# Redesigning a nanobody against FliW

The target was flagellar assembly factor FliW, from Verrucomicrobiota.

Target sequence: MNTCATIEAVEATDVSDLEPLPVQSENVIQFPLGILGFEKIKRFALLESPQELPFRWLQVIDQPNLAFLVLPATQFLPSYQPDVPADDVKFLGISQPEDALLFNIVTLRPGGVSTVNLKGPVVINRFTLKAKQVVLANAAEYSVQHPLTKTI

Starting nanobody, numbered sequentially along the chain: QVQLVESGGGSVQAGGSLRLSCAASGNTSDILNLGWFRQAPGKEREGVAALIVVFNRTYYADSVKGRFTVSLDNAKNTVYLQMNSLKPEDTALYYCAARTKDIGAFEFSPSNFDYWGQGTQVTVSA

Backbone model:
Amino acid sequence: MNTCATIEAVEATDVSDLEPLPVQSENVIQFPLGILGFEKIKRFALLESPQELPFRWLQVIDQPNLAFLVLPATQFLPSYQPDVPADDVKFLGISQPEDALLFNIVTLRPGGVSTVNLKGPVVINRFTLKAKQVVLANAAEYSVQHPLTKTI
Amino acid sequence: QVQLVESGGGSVQAGGSLRLSCAASGNTSDILNLGWFRQAPGKEREGVAALIVVFNRTYYADSVKGRFTVSLDNAKNTVYLQMNSLKPEDTALYYCAARTKDIGAFEFSPSNFDYWGQGTQVTVSA
């Protein structure tokens, strides 16, 4: 049996130091380079619903019928230590780790076991609302299709 | 393989209500999205309402918000479209559709749905 990382394991640890959503949902998040495969889409909102937490939606503002499912994997995978490249930190205007919100894109899969992209998180400057999907400096340590432990 | 069978279409006067049903069978555990599309004569097929099964999260076209409700009965593998305050502009052939392919980006578009019903006619007279 393949044992996947579980969401429950993280709630009791360092998650309290990372506020999951300081950005108000009506605020426009700017992706100057878009998201991989959607490079022309620049404007997003980060939406949450209590019954869907810890999952959130990156809603495309200009296309209401298009969205990405995301979750903050650092809050649920203790071994996940994303190393954001220095050029991306500079691009985003991030001065210290607390300036950044980090979310991972989820792929829903038939048959119940969904995956999360640990190599290419979305990083948001919580103050400027500028964002980028980055390739981690330590991406070789992680999978683009890391299994979630619970059927979603 | 998924099979979809619509029912509940018919004729109604403006302001009336209809409830469409779509029974899903086959490999229904593979269904990630269920949705309703419609096509009026001479027009492109357009999205009406849909849901993401795992979250029971719903989407609606702006033209139907507040008037139509999509819902899922998991025990019967049946999705419903409750249509209230019907207008002549709602006249169309209504299709149930299902998506079983991976969802990285959730896009409500006919090209993302791989199984379709035969359609049920809804006619709304002035």

All structures and changes in binding described here were predicted by computation, not measured.

Variant 1. Phe55Ile replaced a CDR2 ring that lay against the target's Glu52, Phe55, Trp57 and Leu69. The binder was predicted to fall far short of the starting design, which was kept. No reliable binding arrangement emerged, perhaps because isoleucine could not cover this partly aromatic patch as a broad ring could.

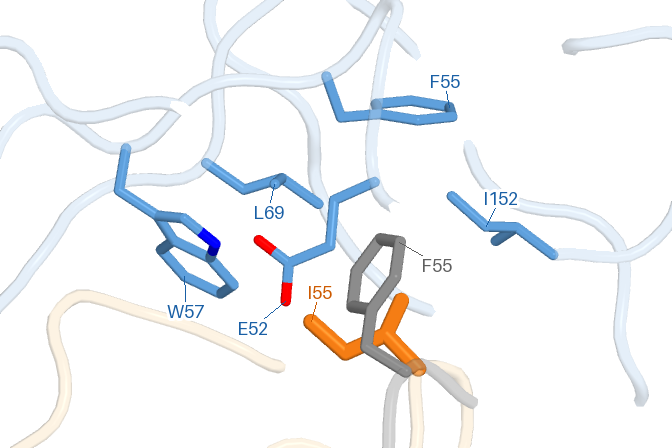
Phe55Ile overlaid on the earlier pose, with the old side chain in gray, the new in orange, and target Glu52, Phe55, Trp57 and Leu69 in blue. Here and below, any dashes link polar atoms that lie close in one sampled model; the text follows the consensus of the predictions, so the two can differ.

Variant 2. Val54Phe enlarged a CDR2 residue that touched target Ile152. The computed verdict was a loss. The ring reached target Phe55, Leu108 and Lys150, with a backbone hydrogen bond to Lys150, but left Ile152. The added contacts did not explain the decline.

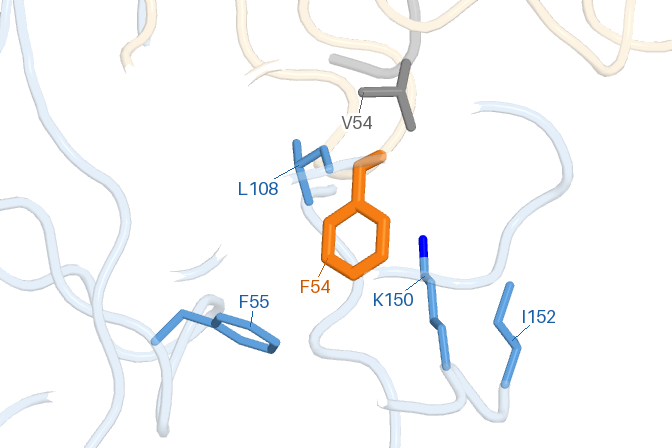
Val54Phe beside target Phe55, Leu108, Lys150 and Ile152.

Variant 3. Asn33Arg/Glu107Leu changed a CDR1 residue with no lasting target contact and a CDR3 residue resting against target Leu66. The modelled binder held on more tightly and became the best design so far. Leu107 touched target Asn65 as well as Leu66, while Arg33 found no steady partner. Extra nonpolar contact may have helped, but the two effects could not be separated.

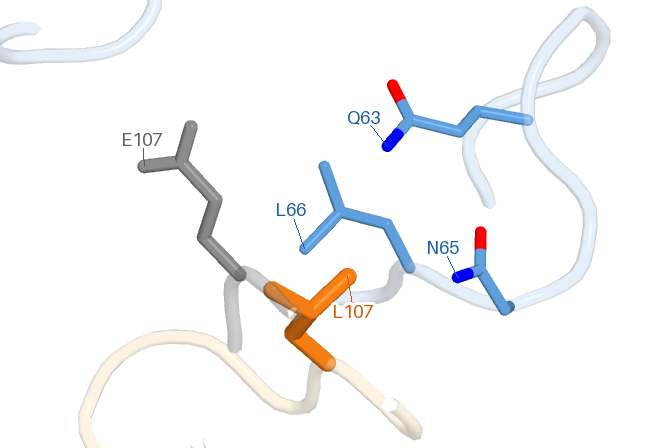
Glu107Leu near target Gln63, Asn65 and Leu66.

Variant 4. Asp102Tyr replaced a CDR3 aspartate that touched target Thr107 and formed a salt bridge with target Arg109. With tyrosine in place, predicted binding was far worse than for the best design so far. The binder could not be placed with confidence, possibly owing to the lost charge, the added bulk or both.

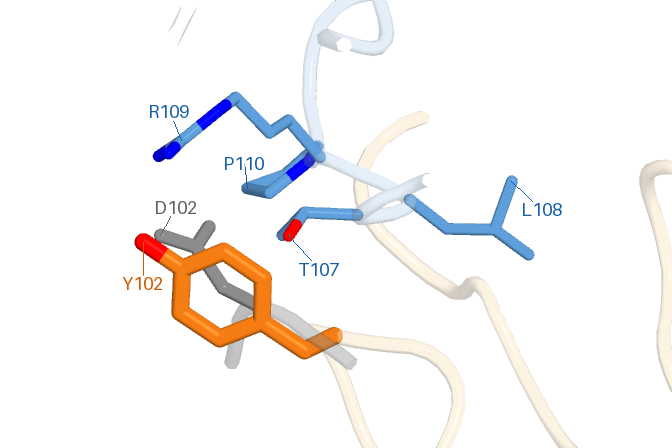
Asp102Tyr overlaid on the earlier pose, beside target Thr107 and Arg109.

Variant 5. Asp30Gln/Leu32Ile/Asp102Gly altered three residues facing one target loop: Asp30 touched its Pro110, Leu32 its Leu108 through Pro110, and Asp102 its Thr107 and Arg109. The binder was predicted to trail the best design so far by a wide margin. Its position became uncertain. Removing the salt bridge was a plausible cause, though either CDR1 replacement could have contributed.

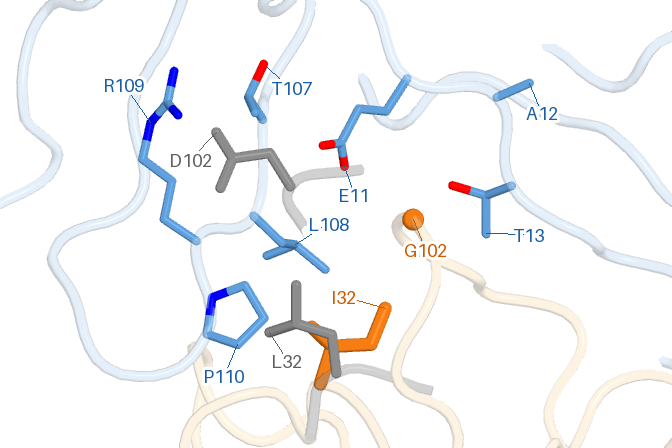
Leu32Ile and Asp102Gly with target Glu11 through Thr13 and Thr107 through Pro110.

Variant 6. Arg57Gln/Thr100Asn replaced a CDR2 arginine that lay against target Trp57 and paired with target Glu52, plus a CDR3 threonine that grazed target Pro110. The prediction was a large loss, with no dependable complex. Arg57 had more contacts to lose, making it the likelier cause, but it was not changed alone.

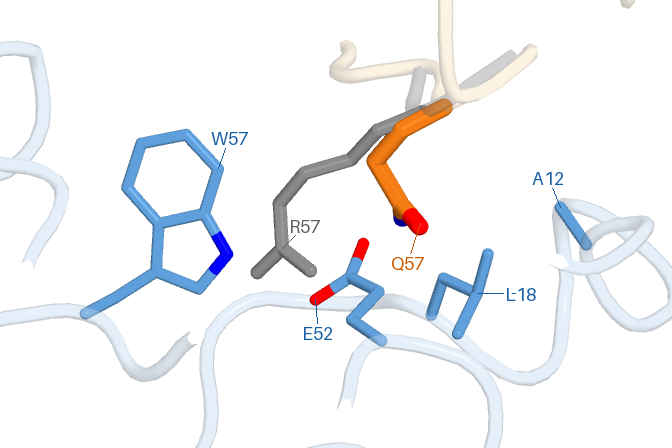
Arg57Gln overlaid on the earlier pose, near target Glu52 and Trp57.

Variant 7. Asp102Asn swapped the binder's partner for target Arg109 for a neutral residue of nearly the same shape. The modelled grip was far looser than that of the best design so far, and no trustworthy pose was found. Since size hardly changed, this pointed to a need for the negative charge.

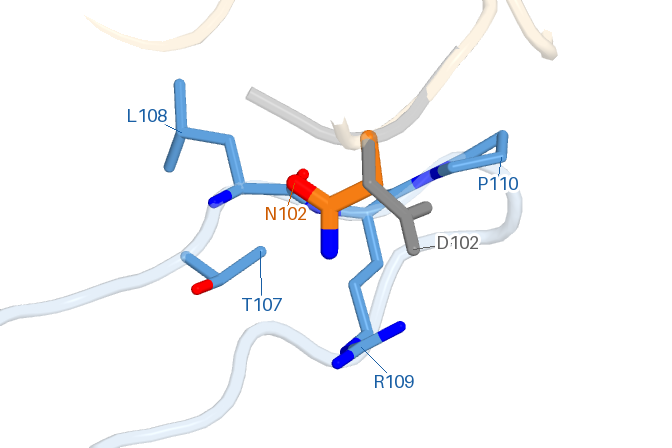
Asp102Asn overlaid on the earlier pose, facing target Thr107 through Pro110.

Variant 8. Phe106Val/Ser109Ala changed two CDR3 residues. Phe106 sat among target Trp57, Ala67, Leu69 and Leu108, whereas Ser109 had no regular contact. With both replacements, the binder was expected to do far worse than the best design so far. Val106 kept the backbone hydrogen bond to target Ala67 but leaned only on Trp57, suggesting that it left a hydrophobic hollow underfilled.

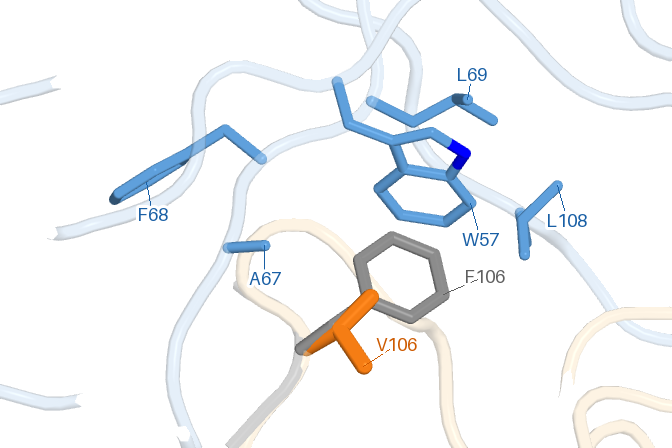
Phe106Val among target Trp57, Ala67, Leu69 and Leu108.

Variant 9. Ile103Phe/Phe108Leu replaced CDR3 residues whose backbones hydrogen-bonded to those of target Leu108 and Asn65, respectively. In the prediction, the binder badly underperformed the best design so far and had no well-defined placement. Side chains can affect how closely backbones meet, so either replacement might have disturbed the pairing.

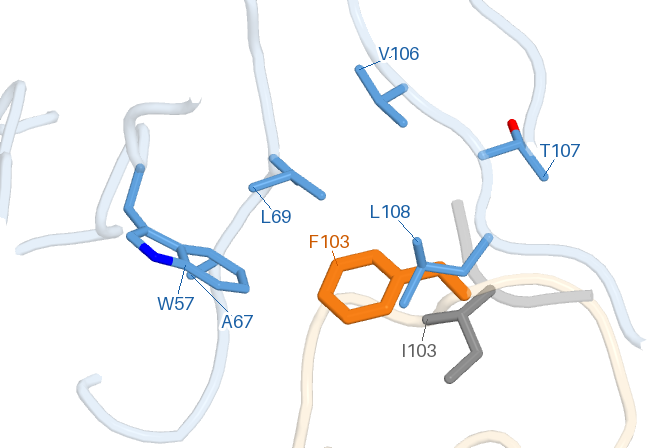
Ile103Phe overlaid on the earlier pose, near target Trp57, Leu69 and Val106 through Leu108.

Variant 10. Thr58Ile/Asp102Leu/Phe106Asp changed a CDR2 contact with target Val15, the partner of target Arg109, and the ring beside target Trp57 and Leu69. The computed verdict was a heavy loss, with no convincing binding mode. Removing a salt bridge and putting a charge into a hydrophobic site could each have been costly.

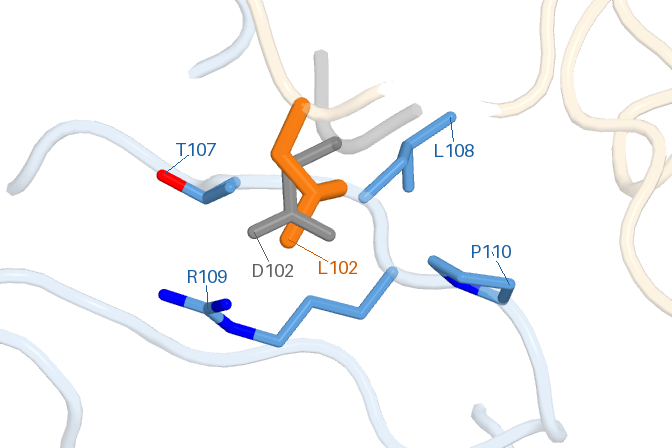
Asp102Leu overlaid on the earlier pose, next to target Thr107 and Arg109.

Variant 11. Asn56Ser shortened a CDR2 residue that only brushed target Ala12. The binder was predicted to hold on more tightly than the best design so far, and took its place. Ser56 hydrogen-bonded to target Gln51 and Glu52. Binder Arg57 traded its salt bridge for a backbone hydrogen bond to target Glu52 and a hydrogen bond to target Gln59, and binder Tyr59 met target Pro64. This new polar network probably outweighed the lost charge pair.

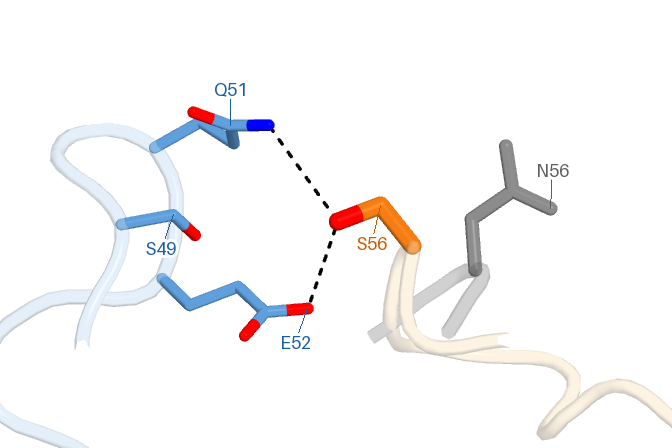
Asn56Ser near target Ser49, Gln51 and Glu52, with the old binder overlaid on the new pose.

Variant 12. Phe106Val, now on its own, removed the ring nestled among target Trp57, Ala67, Leu69 and Leu108. With valine there, modelled binding fell far below that of the best design so far. The binder shifted, and Val106 merely skimmed target Asn65, Leu66 and Ala67. The large ring appeared to anchor CDR3.

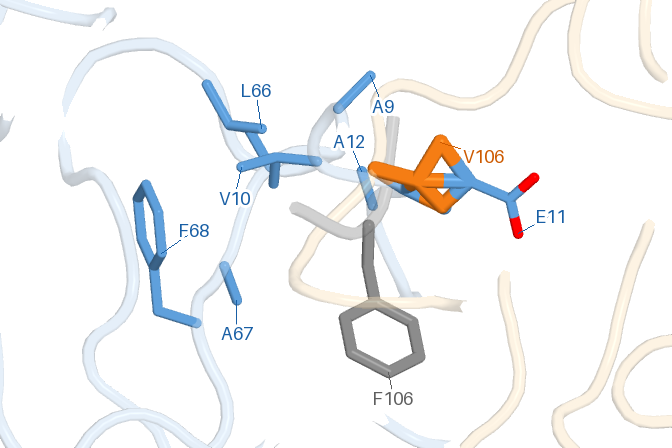
Phe106Val with target Ala9 through Ala12 and Leu66 through Phe68.

Variant 13. Leu32Ile/Ile52Glu reshaped the CDR1 contact with target Leu108 through Pro110 and put a charge on a CDR2 residue touching target Trp57. The binder was predicted to do much worse than the best design so far, and its pose was unresolved. Glutamate may have suited the tryptophan's nonpolar surface poorly, although the altered branching at position 32 could also have mattered.

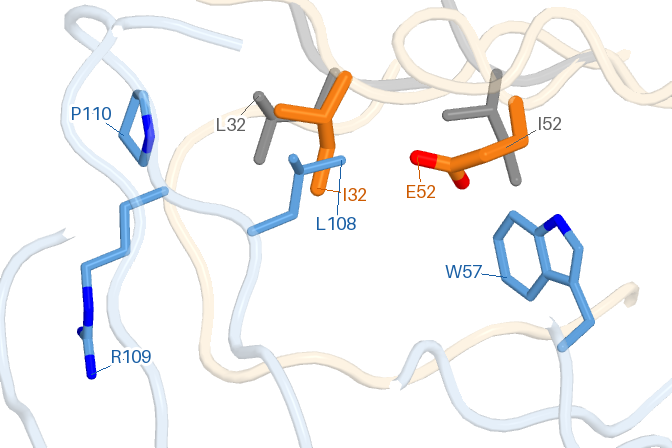
Leu32Ile/Ile52Glu overlaid on the earlier pose, with target Trp57 and Leu108 through Pro110.

Variant 14. Lys101Gly removed a CDR3 side chain at a position that made only glancing contact with target Pro110. The predicted result was a large loss, with no reliable docking. So faint a contact did not account for it, but glycine may have loosened the loop next to binder Asp102.

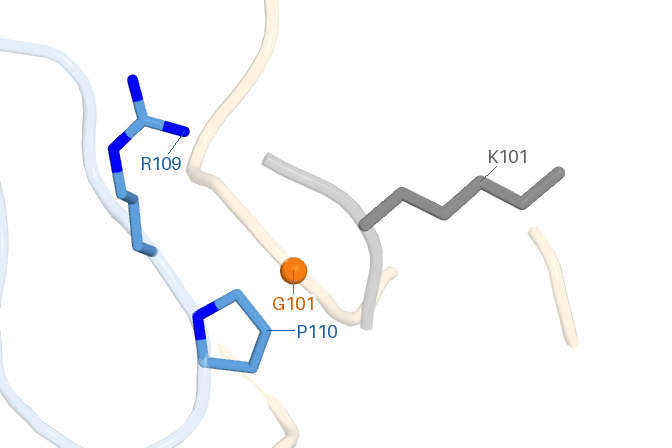
Lys101Gly overlaid on the earlier pose, near target Arg109 and Pro110.

Variant 15. Ser56Asn/Arg99Glu/Leu107Glu restored two starting residues and reversed a CDR3 charge. Ser56 had bonded to target Gln51 and Glu52, Leu107 had touched target Asn65 and Leu66, and Arg99 had no steady partner on the target. The modelled binder held on more tightly than the best design so far, and all three replacements were carried forward. Asn56 and Glu99 made no lasting target contact, and Glu107 kept only Leu66. Binder Arg57 regained its salt bridge with target Glu52 and lost its newer hydrogen bonds. These contacts did not clearly explain the gain; Glu99 may have acted within the nanobody.

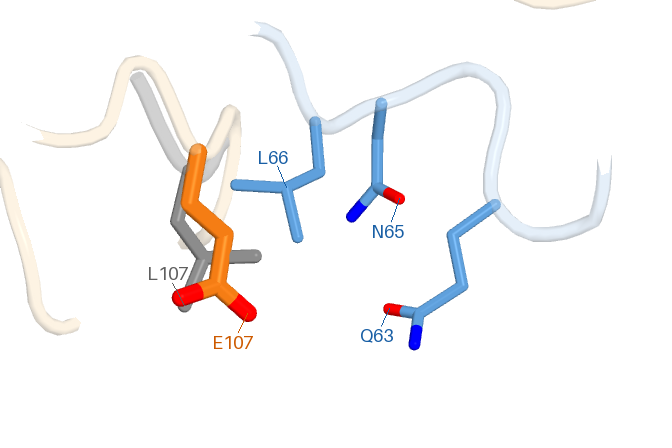
Leu107Glu beside target Gln63, Asn65 and Leu66.

Variant 16. Glu107Asn shortened and neutralized the binder residue resting against target Leu66. With asparagine in place, the binder was predicted to underperform the best design so far. The Leu66 contact remained, leaving the reason unclear, though glutamate's charge or reach may have helped.

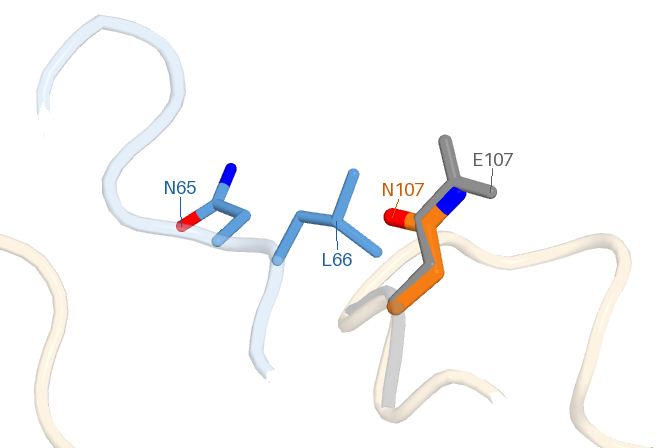
Glu107Asn next to target Asn65 and Leu66.

Variant 17. Ile31Asn/Arg33Met changed two CDR1 residues, neither in consistent contact with the target. Computed binding was weaker than for the best design so far. The new residues made no steady contacts either, so the cause was presumably indirect, perhaps a change in loop support.

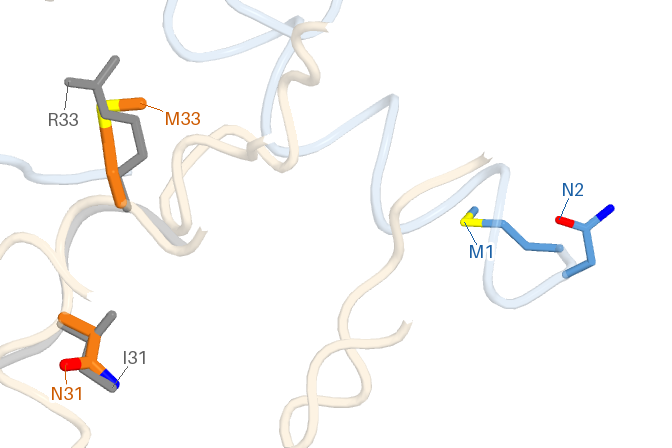
Ile31Asn/Arg33Met with target Met1 and Asn2.

The overall best was variant 15, which differed from the start only by Asn33Arg/Arg99Glu. It was predicted to bind far better than the starting nanobody, with a confidently modelled interface.

Final sequence: QVQLVESGGGSVQAGGSLRLSCAASGNTSDILRLGWFRQAPGKEREGVAALIVVFNRTYYADSVKGRFTVSLDNAKNTVYLQMNSLKPEDTALYYCAAETKDIGAFEFSPSNFDYWGQGTQVTVSA

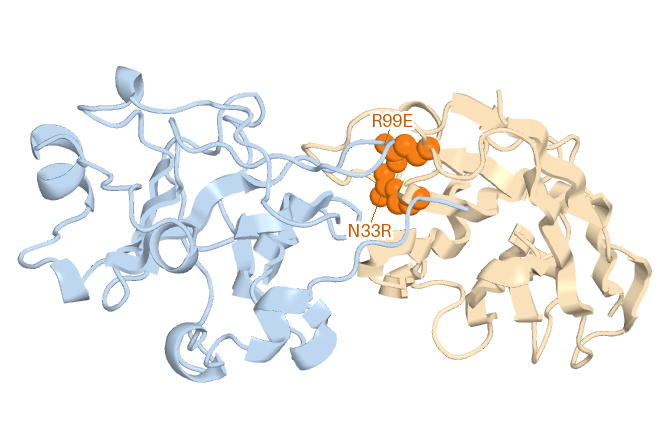
The final complex, with the target in pale blue, the binder in pale orange and the Asn33Arg/Arg99Glu side chains as orange spheres.

For FliW, the predictions favored aromatic rings at binder positions 55 and 106, both against target Trp57 and Leu69, and a negative charge at 102, facing target Arg109. Single replacements supported all three, and even asparagine could not stand in for Asp102. Around them, the backbones of binder residues 103, 106 and 108 paired with target Leu108, Ala67 and Asn65.

The predictions also favored compact valine over phenylalanine at binder position 54, and glutamate over asparagine at 107. The case for keeping nonpolar Leu32 and Ile52, and Arg57 opposite target Glu52, was weaker because they changed only in combinations. The binder's Arg33 and Glu99 together improved predicted binding without steadily touching the target, possibly by supporting its loops, though neither was tested alone.

The changes to avoid, by these predictions, were shrinking either aromatic anchor, neutralizing position 102 and putting glycine at 101.